# Designing a nanobody against a RidA family protein

An isoleucine on a helix of the target, a RidA family protein, offers a hydrophobic spot among acidic neighbours. The starting nanobody (VHH) gathers around it and reaches across to the adjoining loops. Every structure and outcome here comes from a computer model that judges predicted interfaces, and none is measured.

Target sequence: MIERQQTKQRMSRIVKHNGTIYLCGQVCADATKDITEQTQTMLDKVDELLIEAGSSRTSILSATIYVKSMAEHFAAMNAVWDAWIPEGHAPARACVEASMAREALLVEISVIAAEN

Starting nanobody: QVQLQESGGGLVQPGSSLRLSCAASGFTFDDYYMHWVRQAPGKGPEWVSIITSKGRVTNYATSVKGRFSISRDNPSKTLYLQMNSLRPEDSAVYYCARDTIKSGGGSLSVEGLDYRGQGTQVTVSS

Backbone model:
């Protein structure tokens, strides 16, 4: 059975199936801020969706991170990410360069997690 | 040093309401997810509820969902549990607990909690 939470016309923010949770893509709270702050507020929103979905940081299975510019953003994004990830619980991760929906967005993440 | 002090428990009849409080000191309260946990005599601890550091998201154990409400007041460093429609099965010592992961990301269980208070007794008797 597929469970969907916070369903909108174009997407659901949370989809659950067979103990696996899929979050919609997350971006920062304020796109006028630098990459460090955009990454931090993006990850804060991931935390809140995980808790709402019945999961947590330690249960993330897969994370795909999109950055606007590898040259400009990768190191600072990773500094925030490395501090955020609980020791011993890093997910399967990819990080790639991509154009995002708005010019001011520097980072986006797609998360798949296990249900607690 | 971290201190959590629970209060507001008591002896009540089934169907009653109680509001528990937890005064926090010795850490940056606003940076931590907080939990309520309870333990009945002869049973293991049971996770009850979580609230995120800014109070925007909450979750509950199935046994209390719809009856209990967790909240926090960050200026006063206080965590609350509003318990409505109390049942004899809710009788336990209630503890507030700090999550082990600063700024959130804790589990929906008793695992990973890095500090607990001394508790407040709730007794619901017919």

Numbering runs sequentially along each chain and follows no antibody scheme. The isoleucine is target I51, flanked by D47, E48 and E52. The binder's CDR1 and CDR2 meet this helix, while CDR3 lies along the target loop from G54 to S59 and reaches target P86. Each candidate is made from the best design so far, the incumbent, and compared with it.

## 1. Y33R

Binder Y33, in CDR1, rests against target I51. With arginine here, the candidate is far inferior by the score. The model finds no reliable placement for it. Although acidic residues are nearby, a flexible, charged side chain is probably a poor substitute for an aromatic ring over the isoleucine.

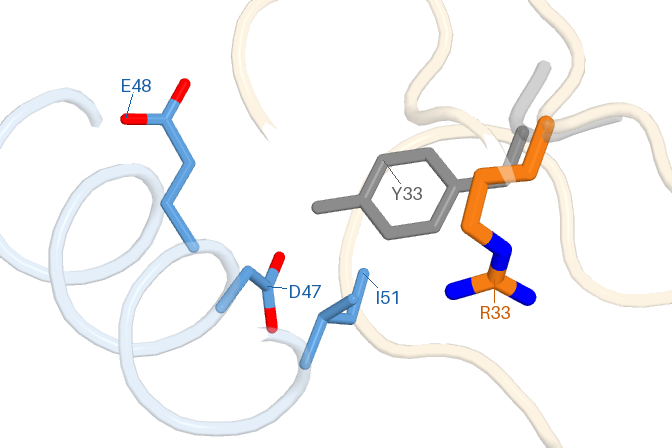
Y33R is shown with the old side chain in gray, the new one in orange, and target D47, E48 and I51 in blue. Only one of the repeated predictions is pictured each time, with dashes for its possible hydrogen bonds; the text follows the consensus of the predictions, so the two can differ.

## 2. R56H+G105Y

In CDR2, binder R56 packs against target E48 and forms a salt bridge with it. In CDR3, G105 shares a backbone-to-backbone hydrogen bond with target R57.

The score ranks this pair far inferior, and no dependable pose emerges. Histidine would largely give up the positive charge, and tyrosine may crowd a close backbone approach, but the two effects cannot be separated.

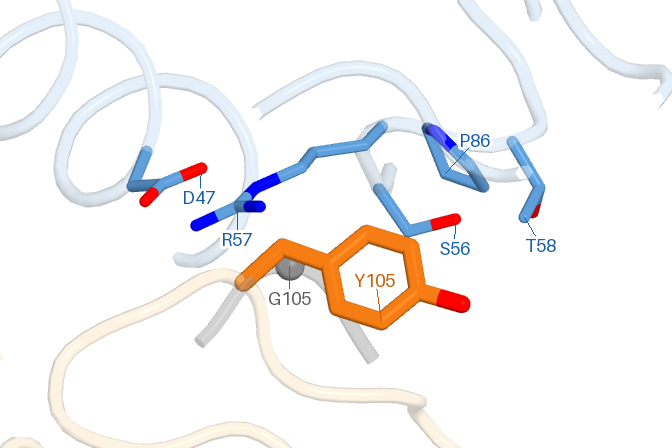
G105Y is shown with target D47, S56, R57, T58 and P86.

## 3. S107I

Binder S107, in CDR3, only grazes target S56 and N116. Isoleucine proves far inferior by the score, leaving the binding mode uncertain. Such faint contacts do not explain the loss, though a β-branched side chain might disturb the shape of this glycine-rich loop.

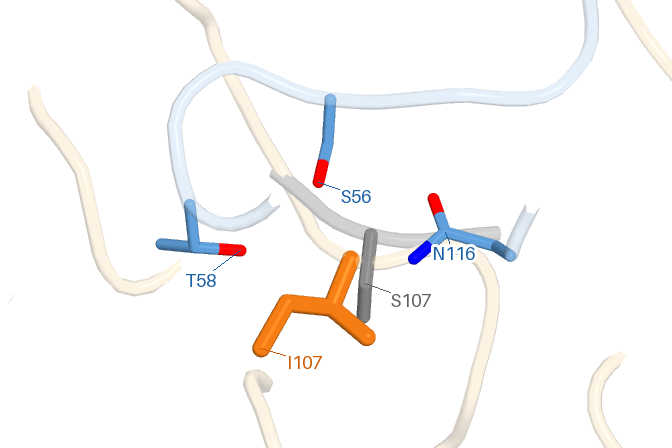
S107I is shown with target S56, T58 and N116.

## 4. R56N+I101L+S107L

These changes replace binder R56, which pairs with target E48; I101 in CDR3, which leans on target P86; and S107, at the fringe of target S56 and N116. The result is inferior by the score.

Binder N56 hydrogen-bonds to target E48, while L101 and L107 pack against target R57 and T58, respectively. Binder Y33 also gains contact with target D47. These gains may fail to repay the lost salt bridge and proline contact, but no single change can be blamed.

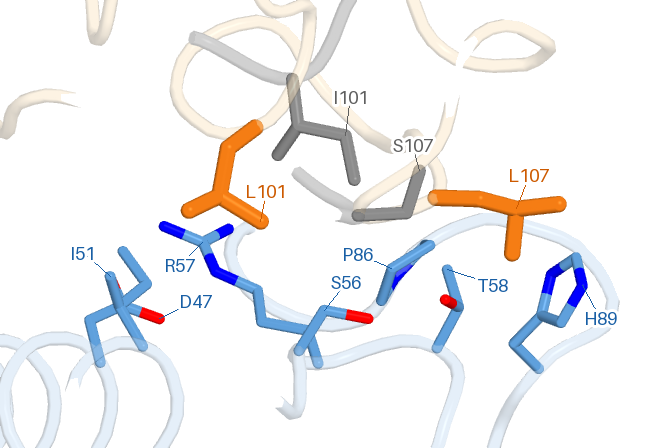
I101L and S107L are shown with target D47, I51, S56, R57, T58, P86 and H89.

## 5. R56D

Aspartate reverses the charge of binder R56, the salt-bridge partner of target E48. By the score, this candidate is far inferior, and it cannot be placed with confidence. Repulsion between the new carboxylate and the acidic helix is the likely cause.

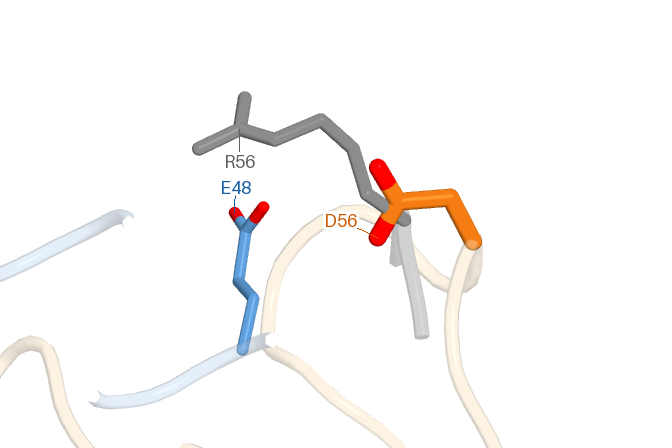
R56D is shown with target E48.

## 6. R56K+N59H+I101W

Binder R56 pairs with target E48, binder N59 in CDR2 hydrogen-bonds to the backbone of target I51, and binder I101 touches target P86. Changing all three gives a far inferior score and no trustworthy pose. Lysine keeps the positive charge, so suspicion falls more on the altered hydrogen-bonding group or the bulky tryptophan, though neither is tested alone.

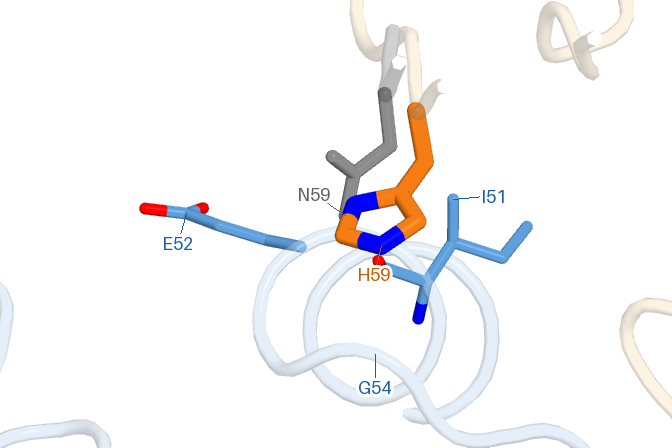
N59H is shown with target I51, E52 and G54.

## 7. R56G

Glycine removes the side chain with which binder R56 reaches target E48. The candidate is inferior by the score. Binder G56 makes no lasting contact with the target, which suggests that the lost interaction is useful. The penalty is smaller than with aspartate, as expected if losing an attraction costs less than replacing it with a repulsion.

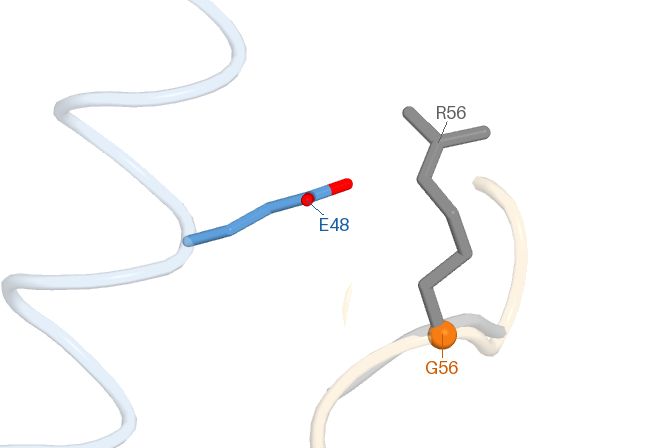
R56G is shown with target E48.

## 8. I101L+S103Y

Both changes lie in CDR3, where I101 rests on target P86 and S103 makes a backbone hydrogen bond to target R57. This candidate is superior by the score and becomes the incumbent, carrying both changes forward.

Binder L101 now spans target R57 and P86, and Y103 retains the backbone bond. Elsewhere, binder T52 meets target I51, while binder G106 and L108 gain backbone hydrogen bonds to target T58 and N116, respectively. CDR3 seems to seat more fully, perhaps helped by leucine's different branching, but the credit belongs to the pair.

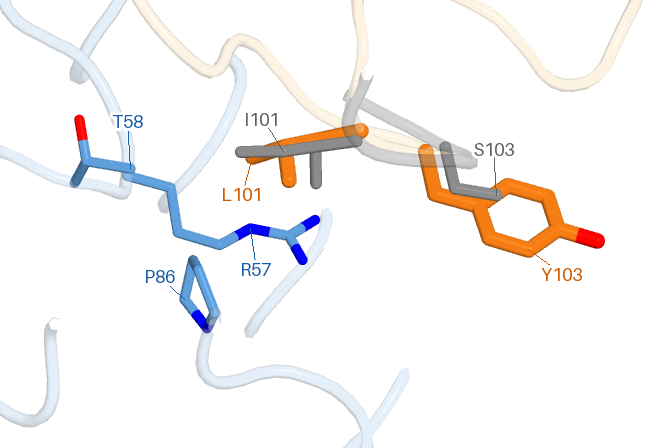
I101L and S103Y are shown with target R57, T58 and P86.

## 9. N59D+K102L

Binder N59 bonds to the backbone of target I51, and K102 in CDR3 just brushes target R57. The candidate is about level by the score, so the incumbent stays.

The predicted pose, however, is different. Binder D59 lies against target A29 and D30 and forms a salt bridge with target K33, close to the like charges of target D30 and E37. Binder L102 contacts target K8, R10 and M11. Aspartate's side chain cannot donate a hydrogen bond as asparagine's does, which may help release the original pose. Similar scores can conceal different interfaces.

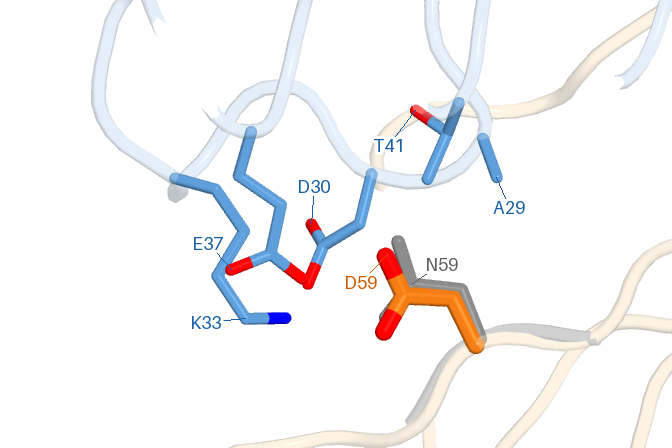
N59D is shown with target A29, D30, K33, E37 and T41, with the old binder laid onto the new pose.

## 10. V57K+L101Y+G104H

Binder V57, in CDR2, sits against target E48, I51 and E52. In CDR3, L101 covers target R57 and P86, and G104 skims target D47 and R57.

Together the changes are far inferior by the score, and the model settles on no convincing arrangement. Lysine may spoil the nonpolar cover of target I51, or the two new rings may overfill the space beside CDR3.

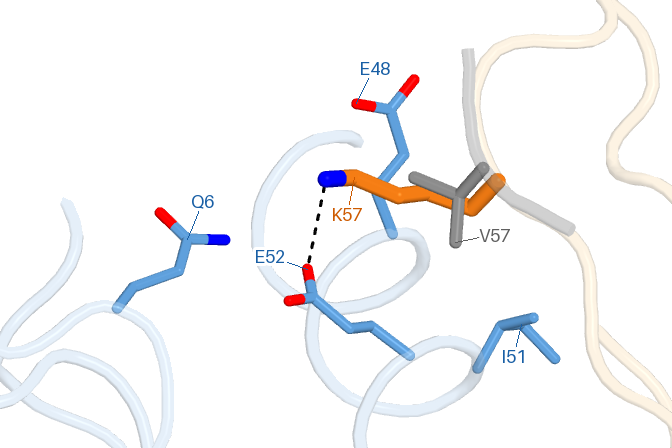
V57K is shown with target Q6, E48, I51 and E52.

## 11. R56N+S107L+L113V

Binder R56 still pairs with target E48. In CDR3, S107 lightly touches target S56 and N116, and L113 has no persistent target contact. Far superior by the score, this candidate becomes the incumbent with all three changes.

Binder N56 hydrogen-bonds to target E48, and binder K54 takes over the salt bridge. Binder L107 only grazes target S56, T58, S59 and N116, and V113 still makes no steady contact, but binder G106 gains a backbone-to-backbone bond with target T58.

Two partners for the glutamate and closer backbone pairing plausibly explain the gain. R56N and S107L also appear in the inferior candidate 4, which lacks Y103 and V113, so the surrounding sequence seems to matter.

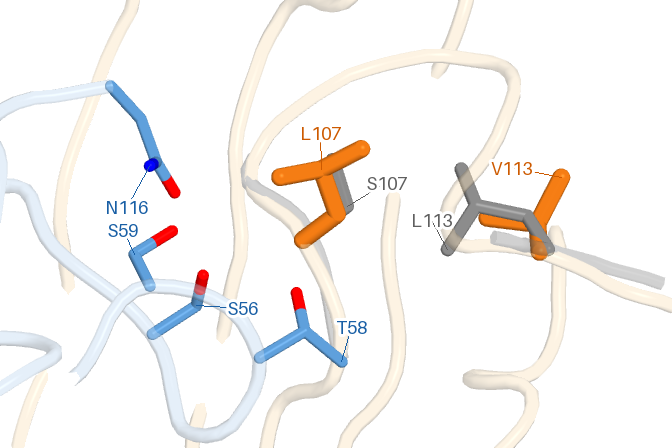
S107L and L113V are shown with target S56, T58, S59 and N116.

## 12. T52N+K54H+L108H

In CDR2, T52 touches target I51 and K54 pairs with target E48. In CDR3, L108 lies against target G54, S55 and N116, with a backbone hydrogen bond to the last.

The score is far inferior, and the pose is unresolved. The changes probably weaken a salt bridge while making two packing residues more polar, and any of these could contribute.

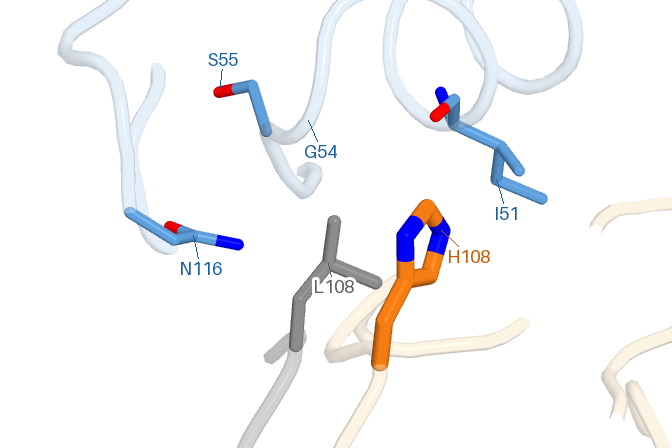
L108H is shown with target I51, G54, S55 and N116.

## 13. K102R+Y103S+L108Y

Binder K102 grazes target R57, to which binder Y103 makes a backbone bond, and binder L108 covers target G54, S55 and N116. This trio is far inferior by the score, with no reliable complex to inspect. Serine supports the same backbone bond in the starting design, so the larger ring at 108 is a reasonable but unproven suspect.

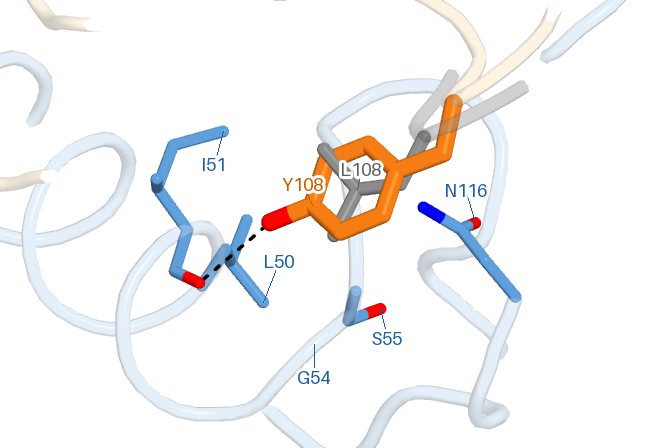
L108Y is shown with target L50, I51, G54, S55 and N116.

## 14. L101P+L107A+L108Y

Three binder leucines change: L101 on target R57 and P86, L107 at the edge of the target loop, and L108 on target G54, S55 and N116. The outcome is far inferior by the score.

Binder P101 and A107 scarcely reach the target. Binder Y108 packs against target G54 and N116 and bonds to the G54 backbone, but loses the backbone bond to N116. Also gone are the backbone bonds from binder Y103 to target R57 and from binder G106 to target S56 and T58. Binder Y33 and V57 gain contacts with target D47 and E48, respectively, apparently too little to offset a loosened CDR3.

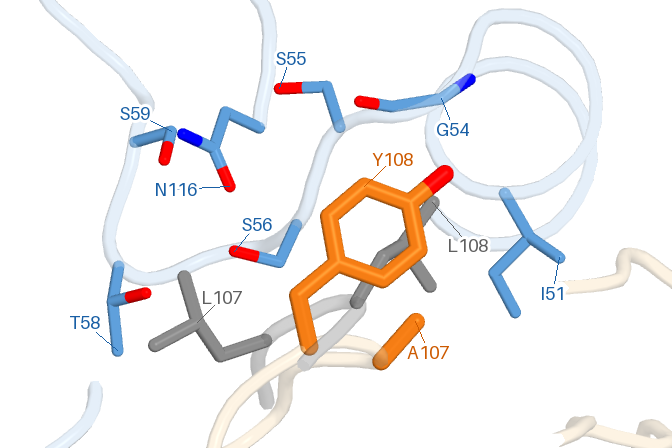
L108Y and L107A are shown with target I51, G54, S55, S56, T58, S59 and N116.

## 15. I50W+K54Y+V57Y

In CDR2, I50 touches target I51, K54 pairs with target E48, and V57 contacts target I51 and E52. Three aromatic replacements leave the candidate far inferior by the score. Its placement is uncertain, but the rings probably crowd the helix, and tyrosine cannot preserve the salt bridge.

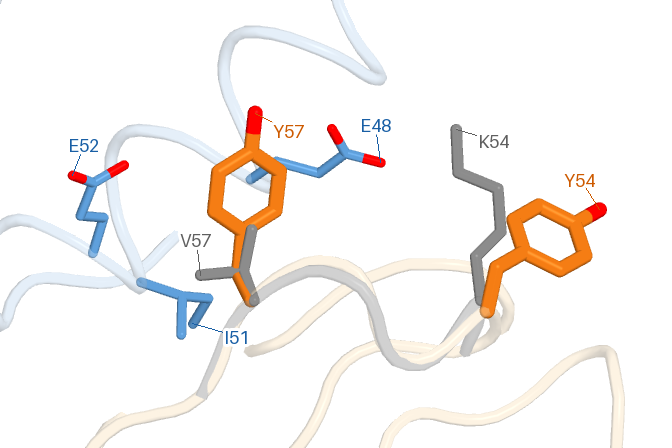
V57Y and K54Y are shown with target E48, I51 and E52, with the variant laid onto the earlier design's pose.

## 16. Y103N

Binder Y103 engages target R57 through a backbone hydrogen bond. Asparagine is superior by the score, and the change is kept. N103 makes the same bond, so the contacts do not explain the improvement. A smaller polar side chain may simply suit this part of the loop.

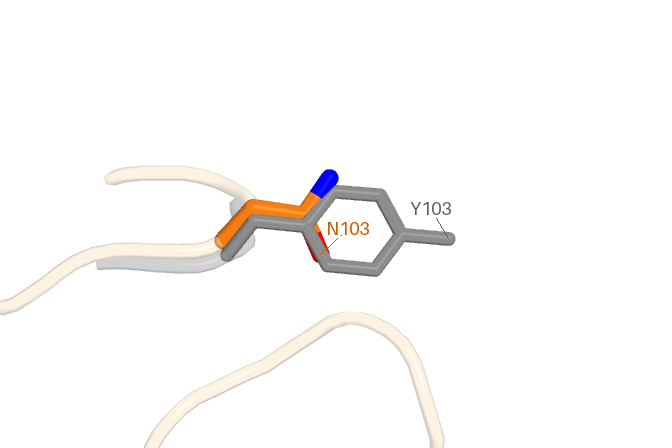
Y103N is shown with no target residue close enough to be drawn.

## The final design and what the target favors

Candidate 16 is the best overall and is far superior to the start by the score, with a confidently predicted interface. It carries R56N+I101L+S103N+S107L+L113V.

Final nanobody: QVQLQESGGGLVQPGSSLRLSCAASGFTFDDYYMHWVRQAPGKGPEWVSIITSKGNVTNYATSVKGRFSISRDNPSKTLYLQMNSLRPEDSAVYYCARDTLKNGGGLLSVEGVDYRGQGTQVTVSS

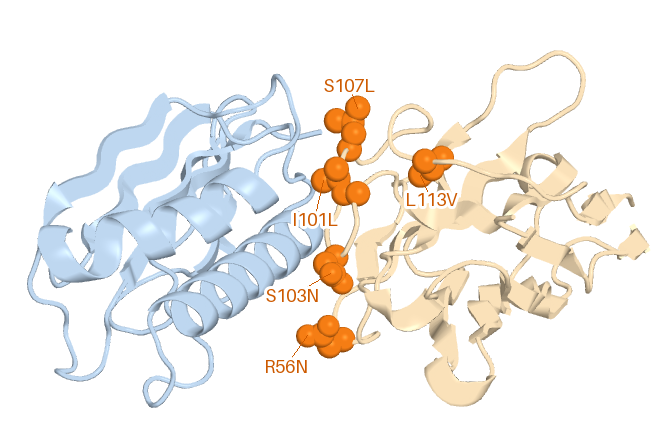
The final complex is shown with the target in pale blue, the binder in pale orange, and side chains that differ from the start as orange spheres.

On the helix, the predictions favor covering target I51 with binder Y33 and the compact, nonpolar I50 and V57, while the amide of binder N59 bonds to the target backbone. Target E48 is best served by a positive charge and a hydrogen-bond donor, here binder K54 and N56.

Along the target loop, they favor a CDR3 that binds through its backbone, with binder N103, G105 and G106 bonding to target S56, R57 and T58. Leucines flank this stretch: binder L101 against target R57 and P86, and binder L108 against target G54, S55 and N116. Binder L107 and V113 are supported only as part of a combination.

Single changes argue against arginine at binder position 33, aspartate or glycine at 56, and isoleucine at 107, and they favor asparagine over tyrosine at 103. Combined changes suggest, less firmly, keeping bulky rings away from binder positions 50, 57, 101, 105 and 108.